Mutating a minibinder against DnaD

The target was the putative DNA replication protein DnaD, possibly a single domain of it: MTEGKVNRSMSVIKNLIEQLNDSEEAIGFPKSLLKNYIKIGIKPNEWSLYCLIETLQKEGKEVPHQSELAEMLDMSTRNVQVMIADLKNKGLLETKVIKRENRTIYNFKPMIDMANRYEQLTS

The starting binder had 93 residues: SKEEEIKNIIEIIKANPFLRKYAKEAKKAIKEGKSDDEVIQLIIGQIEEGVKYRKENAKKFGDPKAPFKERFLGLLLPLQLKHILFILLRLVQ

Structure prediction before any mutation:
């Protein structure tokens, strides 16, 4: 691709990113994670799962059982289970079961920390 | 590789019901032997259309009375568009 074509494509892409900046404030997701999640080992479907769970938790809502998460994502319950296990095995997610309430709290801080580290090392 | 990143973009597109239709078009271009750069330009155009769609439907997606699932899908759309744009920005450098 010629230098002129590269500059035009970059300009178009950057303009489109700016048109979407208001959405980041509404949800508050970290830019480092949005930019880098594939590079730190998060698959696109796992990103969707993260966005769903974190949106619920930031709104102060209980995260529903995995079968309901699967329904919301248009996936099988087994697929959601595999994704949660994958994120935990990679050290990107920690969970805490609240037995009295039969619910799970999802801690995504390790994922955010990894994305921040990655951005610092590659900037 | 450009091929791997294009595959990742298509998977992101498939994961969003508002964008899913673009995956078929991008896959067809690849099957027809279009170069990586030609596919990248096709996807840029698809994402331009997606950003326009989101802008034109912003009030619908922001309606607090809509069911949570629909509000969530509307919130997910701009995040997935932005993620694809970050990948595209890397690919065109």
């Amino acid at each position: 691709m010629t230098e002129g074509k590269v500059n035009r494509s970059m300009s178009v892409i950057k303009n489109l990113i700016e048109q979407l900046n208001d959405s980041e404030e509404a949800i508050g997701f970290p830019k480092s994670l949005l930019k880098n999640y594939i590079k730190i080992g998060i698959k696109p479907n796992e990103w969707s799962l993260y966005c769903l769970i974190e949106t619920l938790q930031k709104e102060g809502k209980e995260v529903p059982h995995q079968s309901e998460l699967a329904e919301m994502l248009d996936m099988s319950t087994r697929n959601v289970q595999v994704m949660i296990a994958d994120l935990k095995n990679k050290g990107l997610l920690e969970t805490k079961v609240i037995k009295r309430e039969n619910r799970t709290i999802y801690n995504f801080k390790p994922m955010i920390d990894m994305a921040n580290r990655y951005e610092q090392l590659t900037s | 590789s450009k091929e791997e990143e294009i595959k990742n973009i298509i998977e992101i597109i498939k994961a969003n019901p508002f964008l899913r239709k673009y995956a078929k078009e991008a896959k067809k271009a690849i099957k027809e032997g279009k170069s990586d750069d030609e596919v990248i330009q096709l996807i840029i155009g698809q994402i331009e259309e997606g950003v326009k769609y989101r802008k034109e439907n912003a009030k619908k997606f922001g309606d607090p009375k809509a069911p949570f699932k629909e509000r969530f899908l509307g919130l997910l759309l701009p995040l997935q568009l932005k993620h694809i744009l970050f990948i595209l920005l890397r690919l065109v450098q």

The site was mostly helical. Binder helices 3 and 4 covered a nonpolar stripe formed by target Met10, Ile13, Leu16, Ile17 and Leu20. Helix 4 also reached patches around target Leu34 and Leu52, while binder helix 1 lay beside target Ile38 and Pro44. All structures and binding outcomes here were predicted by computer, not measured. Below, residues belong to the binder unless marked as the target's.

1. The starting design, as the running best, received p.Phe18Tyr, p.Lys55Arg and p.Gln80His. Of the old residues, only Gln80 had a steady contact, a hydrogen bond to target Ser48. Predicted binding was essentially unchanged, and the mutations were not kept. His80 preserved that bond, and Arg55 added one to target Gln19, apparently worth little.

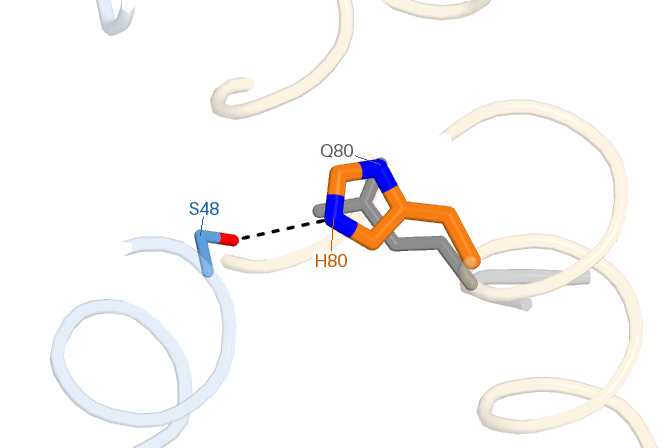
Mutation p.Gln80His beside target Ser48, with the old side chain gray, the new one orange and the target blue. Here and below, any dashes link polar atoms that lie close in one sampled model; the text goes by what most predictions agree on, which may be fewer bonds.

2. Mutations p.Leu79Ala, p.Gln80Glu and p.Leu88Ile altered residues that had touched target Ile27 and Phe29, Ser48, and Ile13, respectively. They were expected to reduce affinity sharply. The binder could not be placed reliably, so any reason is conjecture: alanine may have left a cavity, or glutamate may have buried a charge.

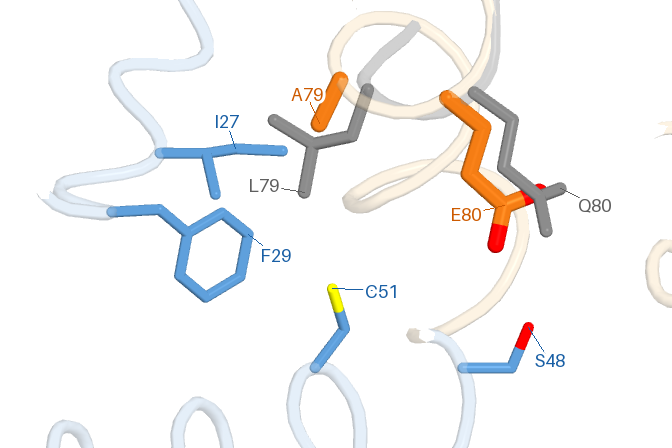
Mutations p.Leu79Ala and p.Gln80Glu with target Ile27, Phe29 and Ser48.

3. This variant carried p.Arg54Gly, p.Ile87Val and p.Leu89Arg. Arg54 had paired with target Asp22, Ile87 had grazed target Ile38, and Leu89 had covered target Met10, Ile13 and Lys14. Predicted binding was weaker. The Arg54 salt bridge disappeared, and Arg89 brought a charge against nonpolar target Met10, Ile13 and Ile17. Either change could have been costly.

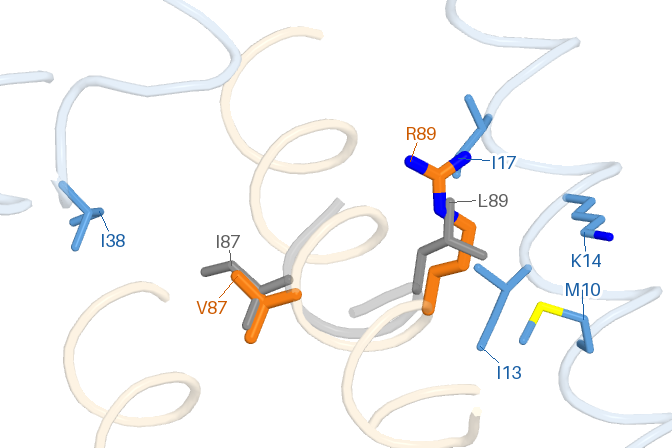
Mutations p.Leu89Arg and p.Ile87Val with target Met10, Ile13, Ile17 and Ile38.

4. Next came p.Phe72Tyr, p.Leu75Val and p.Val92Ile. Phe72 had rested on target Cys51, Leu52 and Thr55, Leu75 on target Ile27, and Val92 on target Ser9, Met10 and Ile13. Expected affinity stayed about level, leaving the running best in place. Tyr72 lost steady contact, Val75 met target Thr55, and Ile92 additionally reached target Met1, so gains may have offset losses.

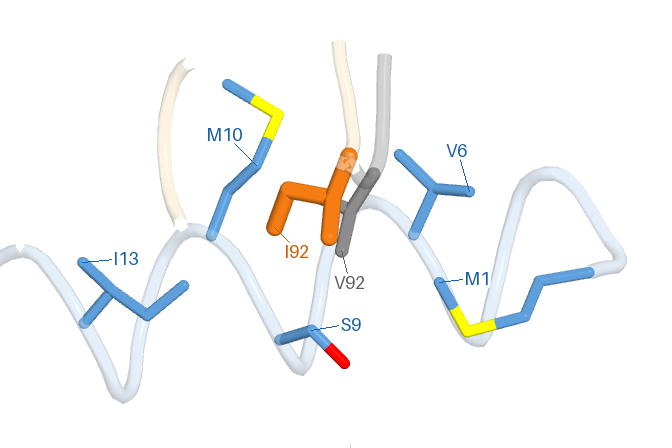
Mutation p.Val92Ile with target Met1, Ser9, Met10 and Ile13.

5. Mutations p.Leu81Ile, p.Leu88Met and p.Gln93Phe replaced side chains lying against target Leu20, Ile13 and Met10, respectively. The set was predicted to destabilize the complex. Ile81 and Phe93 kept those partners, but Met88 only brushed target Ile13, and Leu89 and Val92 lost contacts. The end of helix 4 probably fitted less snugly.

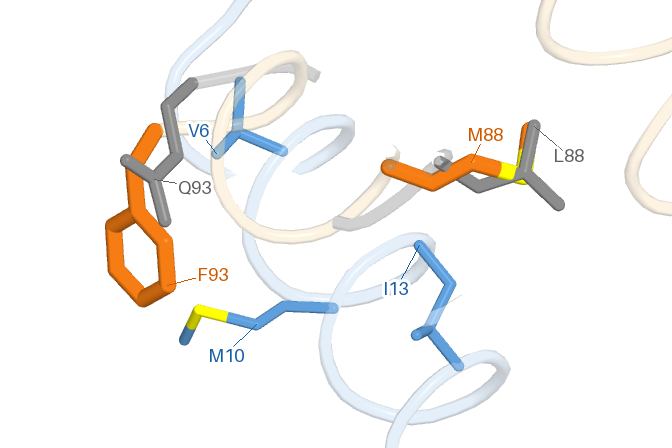
Mutations p.Gln93Phe and p.Leu88Met with target Val6, Met10 and Ile13.

6. Here p.Ile44Leu, p.Val51Ile and p.Leu89Tyr were combined. Ile44 had touched target Ile13; Val51, target Leu16, Gln19 and Leu20; and Leu89, target Met10, Ile13 and Lys14. Binding was predicted to be weaker. No dependable arrangement emerged, so crowding of the stripe by tyrosine is only a guess.

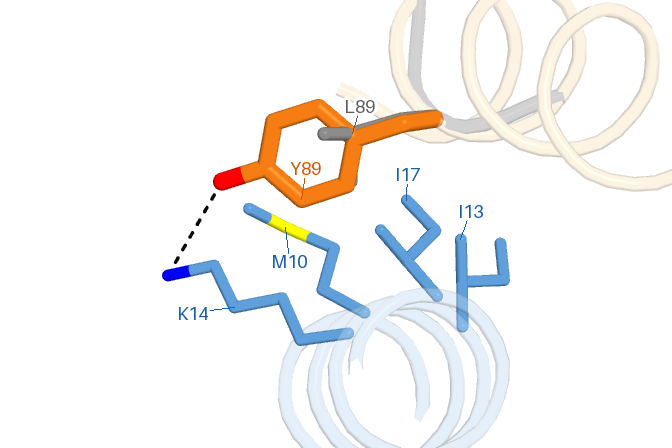
Mutation p.Leu89Tyr with target Met10, Ile13, Lys14 and Ile17.

7. Mutations p.Asn8Ile, p.Glu11Met and p.Phe68His changed the partners of target Ile38, Pro44 and Leu56, respectively. Predicted binding hardly moved, and none was retained. Ile8 and Met11 kept the same neighbors, while His68 shifted to target Met72. Extra hydrophobicity on helix 1 seemed to offer little in this combination.

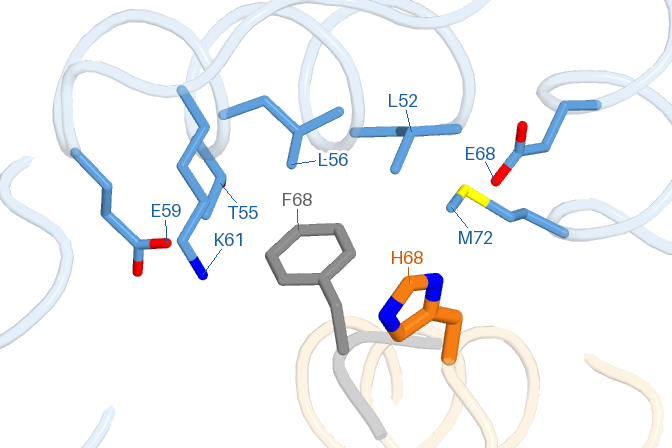
Mutation p.Phe68His with target Leu52, Thr55, Leu56 and Met72.

8. This variant combined p.Ile44Leu, p.Lys55Arg and p.Gln80His. Ile44 had touched target Ile13, Lys55 had lacked a steady partner, and Gln80 had bonded to target Ser48. The set was expected to enhance affinity, and the variant became the running best. Leu44 spanned target Val12 and Ile13, Arg55 hydrogen-bonded to target Gln19, and His80 made only glancing contacts. Because variant 1 shared the last two mutations without benefit, the wider reach of Leu44 plausibly contributed.

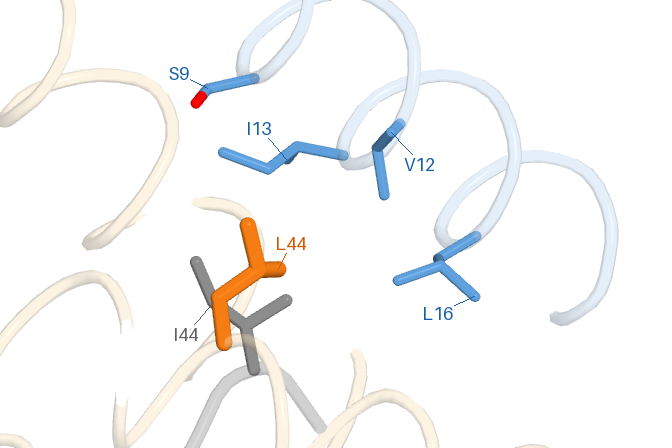
Mutation p.Ile44Leu with target Val12 and Ile13.

9. The running best then received p.Phe18Tyr, p.Leu44Ile and p.Pro78Lys. Phe18 had lacked steady contact, Leu44 had touched target Val12 and Ile13, and Pro78 had met target Ser23. Predicted binding was much stronger, making this the running best. Tyr18 stayed unengaged and Ile44 gave up target Val12, while Lys78 lay against target Leu20 and hydrogen-bonded to its backbone. Only Lys78 distinguished this sequence from variant 1, which pointed to it as the source of the gain. Lysine may have capped the end of the target helix, and removing proline may also have steadied binder helix 4.

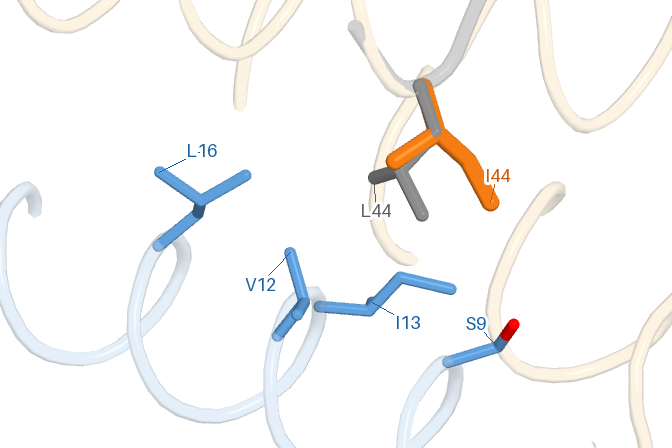
Mutation p.Leu44Ile with target Val12 and Ile13.

10. Next were p.Glu48Pro, p.Arg55Lys and p.Phe68His. Glu48 had touched target Val12 and Leu16, Arg55 had bonded to target Gln19, and Phe68 had nestled among target Leu52, Thr55, Leu56 and Met72. The mutations were expected to reduce affinity. Lys55 kept the bond, but Pro48 retained only target Leu16, and His68 only target Leu56 and Met72. Thinner packing, or proline straining helix 3, could explain the loss.

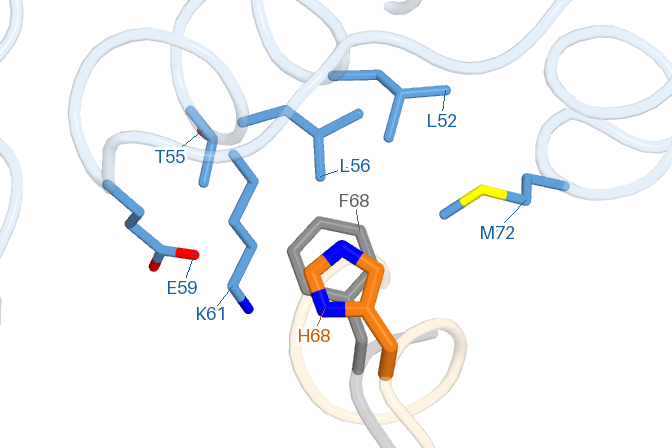
Mutation p.Phe68His with target Leu52, Thr55, Leu56 and Met72.

11. This variant introduced p.Ile12Phe, p.Arg55Tyr and p.Lys69Val. Ile12 had contacted target Ile38, Arg55 had bonded to target Gln19, and Lys69 had touched target Met72 while pairing with target Asp74. Severe destabilization of the complex was predicted. The modelled placement was too uncertain to interpret, although valine could not have preserved the salt bridge.

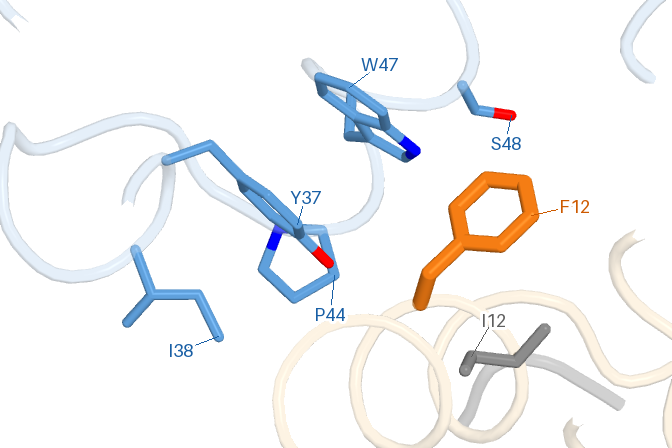
Mutation p.Ile12Phe with target Tyr37, Ile38 and Pro44.

12. Mutations p.Ile13Phe, p.Arg55Lys and p.Lys78Pro followed. Binder Ile13 had no steady partner, whereas Arg55 and Lys78 had bonded to target Gln19 and Leu20. Predicted binding was far weaker. Phe13 remained off the interface, Lys55 skimmed target Gln19, and Pro78 returned to target Ser23. Proline cannot donate a hydrogen bond, which probably accounted for much of the drop.

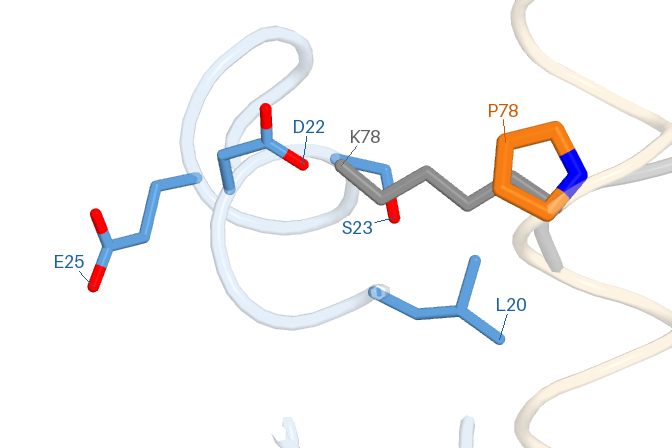
Mutation p.Lys78Pro with target Leu20 and Ser23.

13. Here the mutations were p.Glu48Ser, p.Arg55Tyr and p.His83Leu. Glu48 had met target Val12 and Leu16, and Arg55 target Gln19. His83 had sat among target Leu34, Lys35, Tyr37 and Ile38, hydrogen-bonding to target Tyr37 and the backbone of target Leu34. Affinity was expected to fall. Ser48 kept only target Leu16, Tyr55 disengaged, and Leu83 merely rested on target Tyr37. The missing hydrogen bonds were a likely cause.

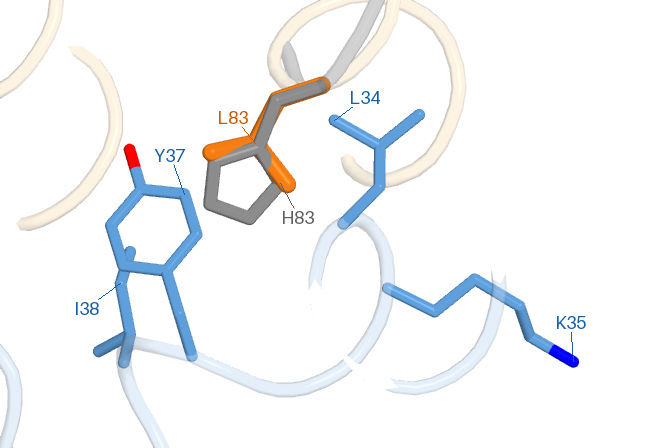
Mutation p.His83Leu with target Leu34, Lys35, Tyr37 and Ile38.

14. This variant carried p.Val51Ile, p.Lys69Asn and p.Arg90Trp. Val51 had covered target Leu16, Gln19 and Leu20, Lys69 had engaged target Met72 and Asp74, and Arg90 had no steady contact. The set was predicted to destabilize the complex. Ile51 lost target Gln19, Asn69 only grazed target Met72, and Trp90 found no partner. Losing the Lys69 salt bridge may have mattered, although Arg20 now paired with target Asp74.

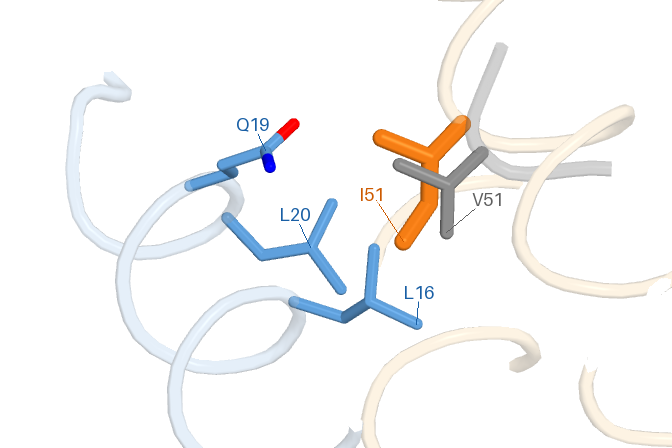
Mutation p.Val51Ile with target Leu16, Gln19 and Leu20.

15. Next came p.Arg54Phe, p.Lys78Pro and p.Leu81Ile. Arg54 had paired with target Asp22, while Lys78 and Leu81 had engaged target Leu20. A large reduction in affinity was expected. Phe54 lay on target Leu20 and Ser23, Ile81 kept its partner, and Pro78 scarcely reached target Leu20. Aromatic packing apparently could not replace a salt bridge and a backbone hydrogen bond.

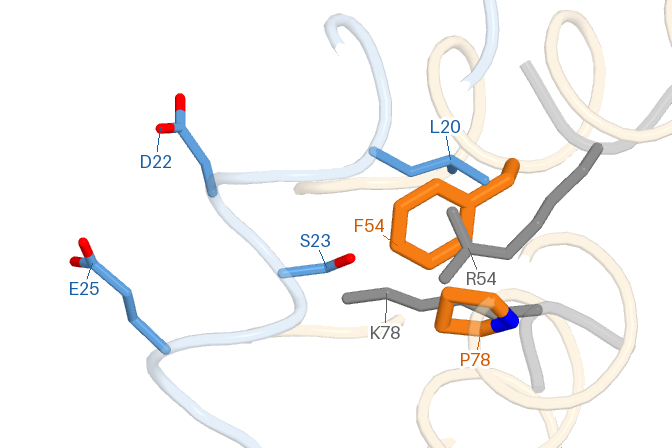
Mutations p.Lys78Pro and p.Arg54Phe with target Leu20, Asp22 and Ser23.

16. Mutations p.Glu48Trp, p.Lys78Ile and p.His83Trp altered the partners of target Val12 and Leu16, target Leu20, and the pocket around target Leu34 and Tyr37, respectively. Predicted binding weakened. Trp48 touched target Leu16, Ile78 met target Ser23, and Trp83 lay against target Tyr37, Pro44 and Trp47. Bulk seemed a poor substitute for the hydrogen bonds lost at positions 78 and 83.

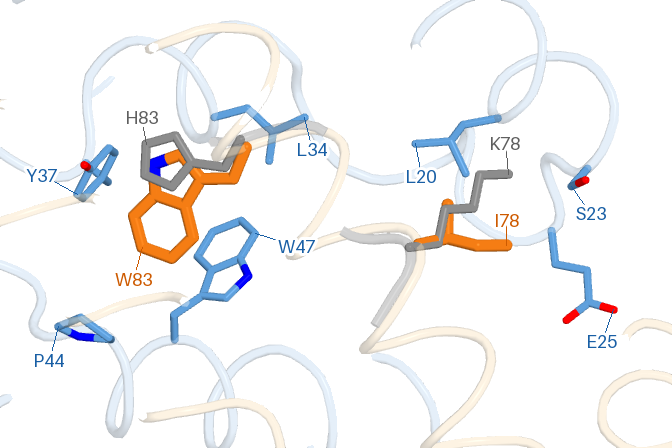
Mutations p.His83Trp and p.Lys78Ile with target Leu20, Ser23, Leu34 and Tyr37.

17. This variant combined p.Ile12Glu, p.Phe72Ile and p.Leu81Ile. Ile12 had touched target Ile38; Phe72, target Cys51, Leu52 and Leu73; and Leu81, target Leu20. The mutations were predicted to destabilize the complex greatly. Glu12 bonded to target Tyr37 and met target Pro44, Ile72 contacted target Leu52 and Thr55, and Ile81 kept its partner. Nearby Phe68 and Lys69 lost contacts, suggesting that this part of helix 4 loosened, and the new charge at position 12 may have added a cost.

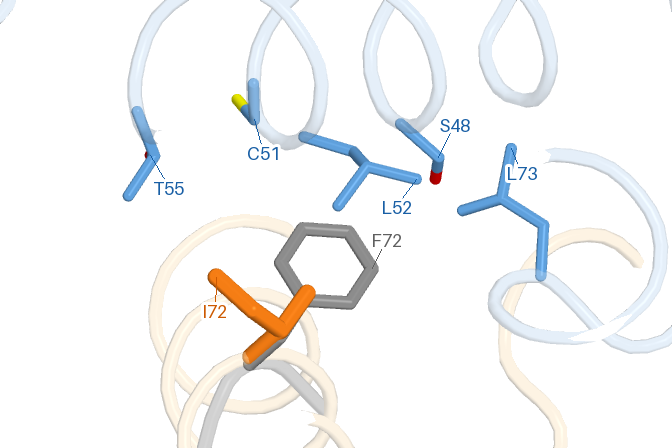
Mutation p.Phe72Ile with target Cys51, Leu52, Thr55 and Leu73.

The overall best was variant 9, with far stronger predicted binding than the start and a confidently modelled interface. It carried p.Phe18Tyr, p.Lys55Arg, p.Pro78Lys and p.Gln80His.

Its sequence was: SKEEEIKNIIEIIKANPYLRKYAKEAKKAIKEGKSDDEVIQLIIGQIEEGVKYRRENAKKFGDPKAPFKERFLGLLLKLHLKHILFILLRLVQ

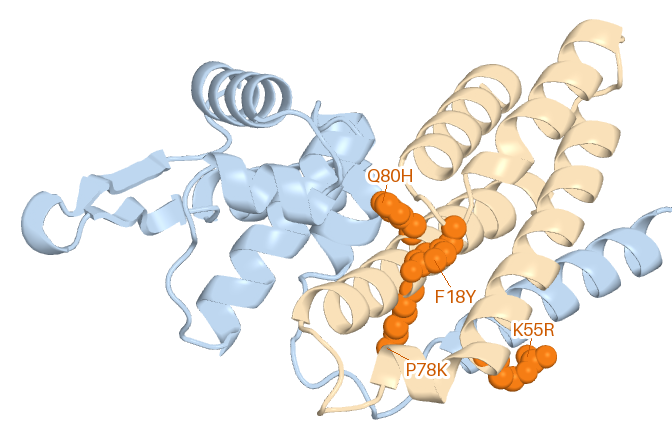
The final complex, with the target pale blue, the binder pale orange and side chains that differ from the start as orange spheres.

The predictions favored a hydrophobic core edged by specific polar contacts. Aliphatic residues at binder positions 44, 51, 81, 85, 88, 89 and 92 covered the target stripe from Met10 to Leu20. Phe68 and Phe72 filled the patch around target Leu52, and Phe86 bridged target Ile17 and Leu34. The clearest preference was for lysine over proline at position 78, within reach of the backbone of target Leu20. His83, bonding to target Leu34 and Tyr37, also appeared favored, as did Arg54 and Lys69 opposite target Asp22 and Asp74. The predictions disfavored variants with proline at 48, arginine or tyrosine at 89, isoleucine at 81, or leucine or tryptophan at 83, though each came with other mutations and none could be blamed alone.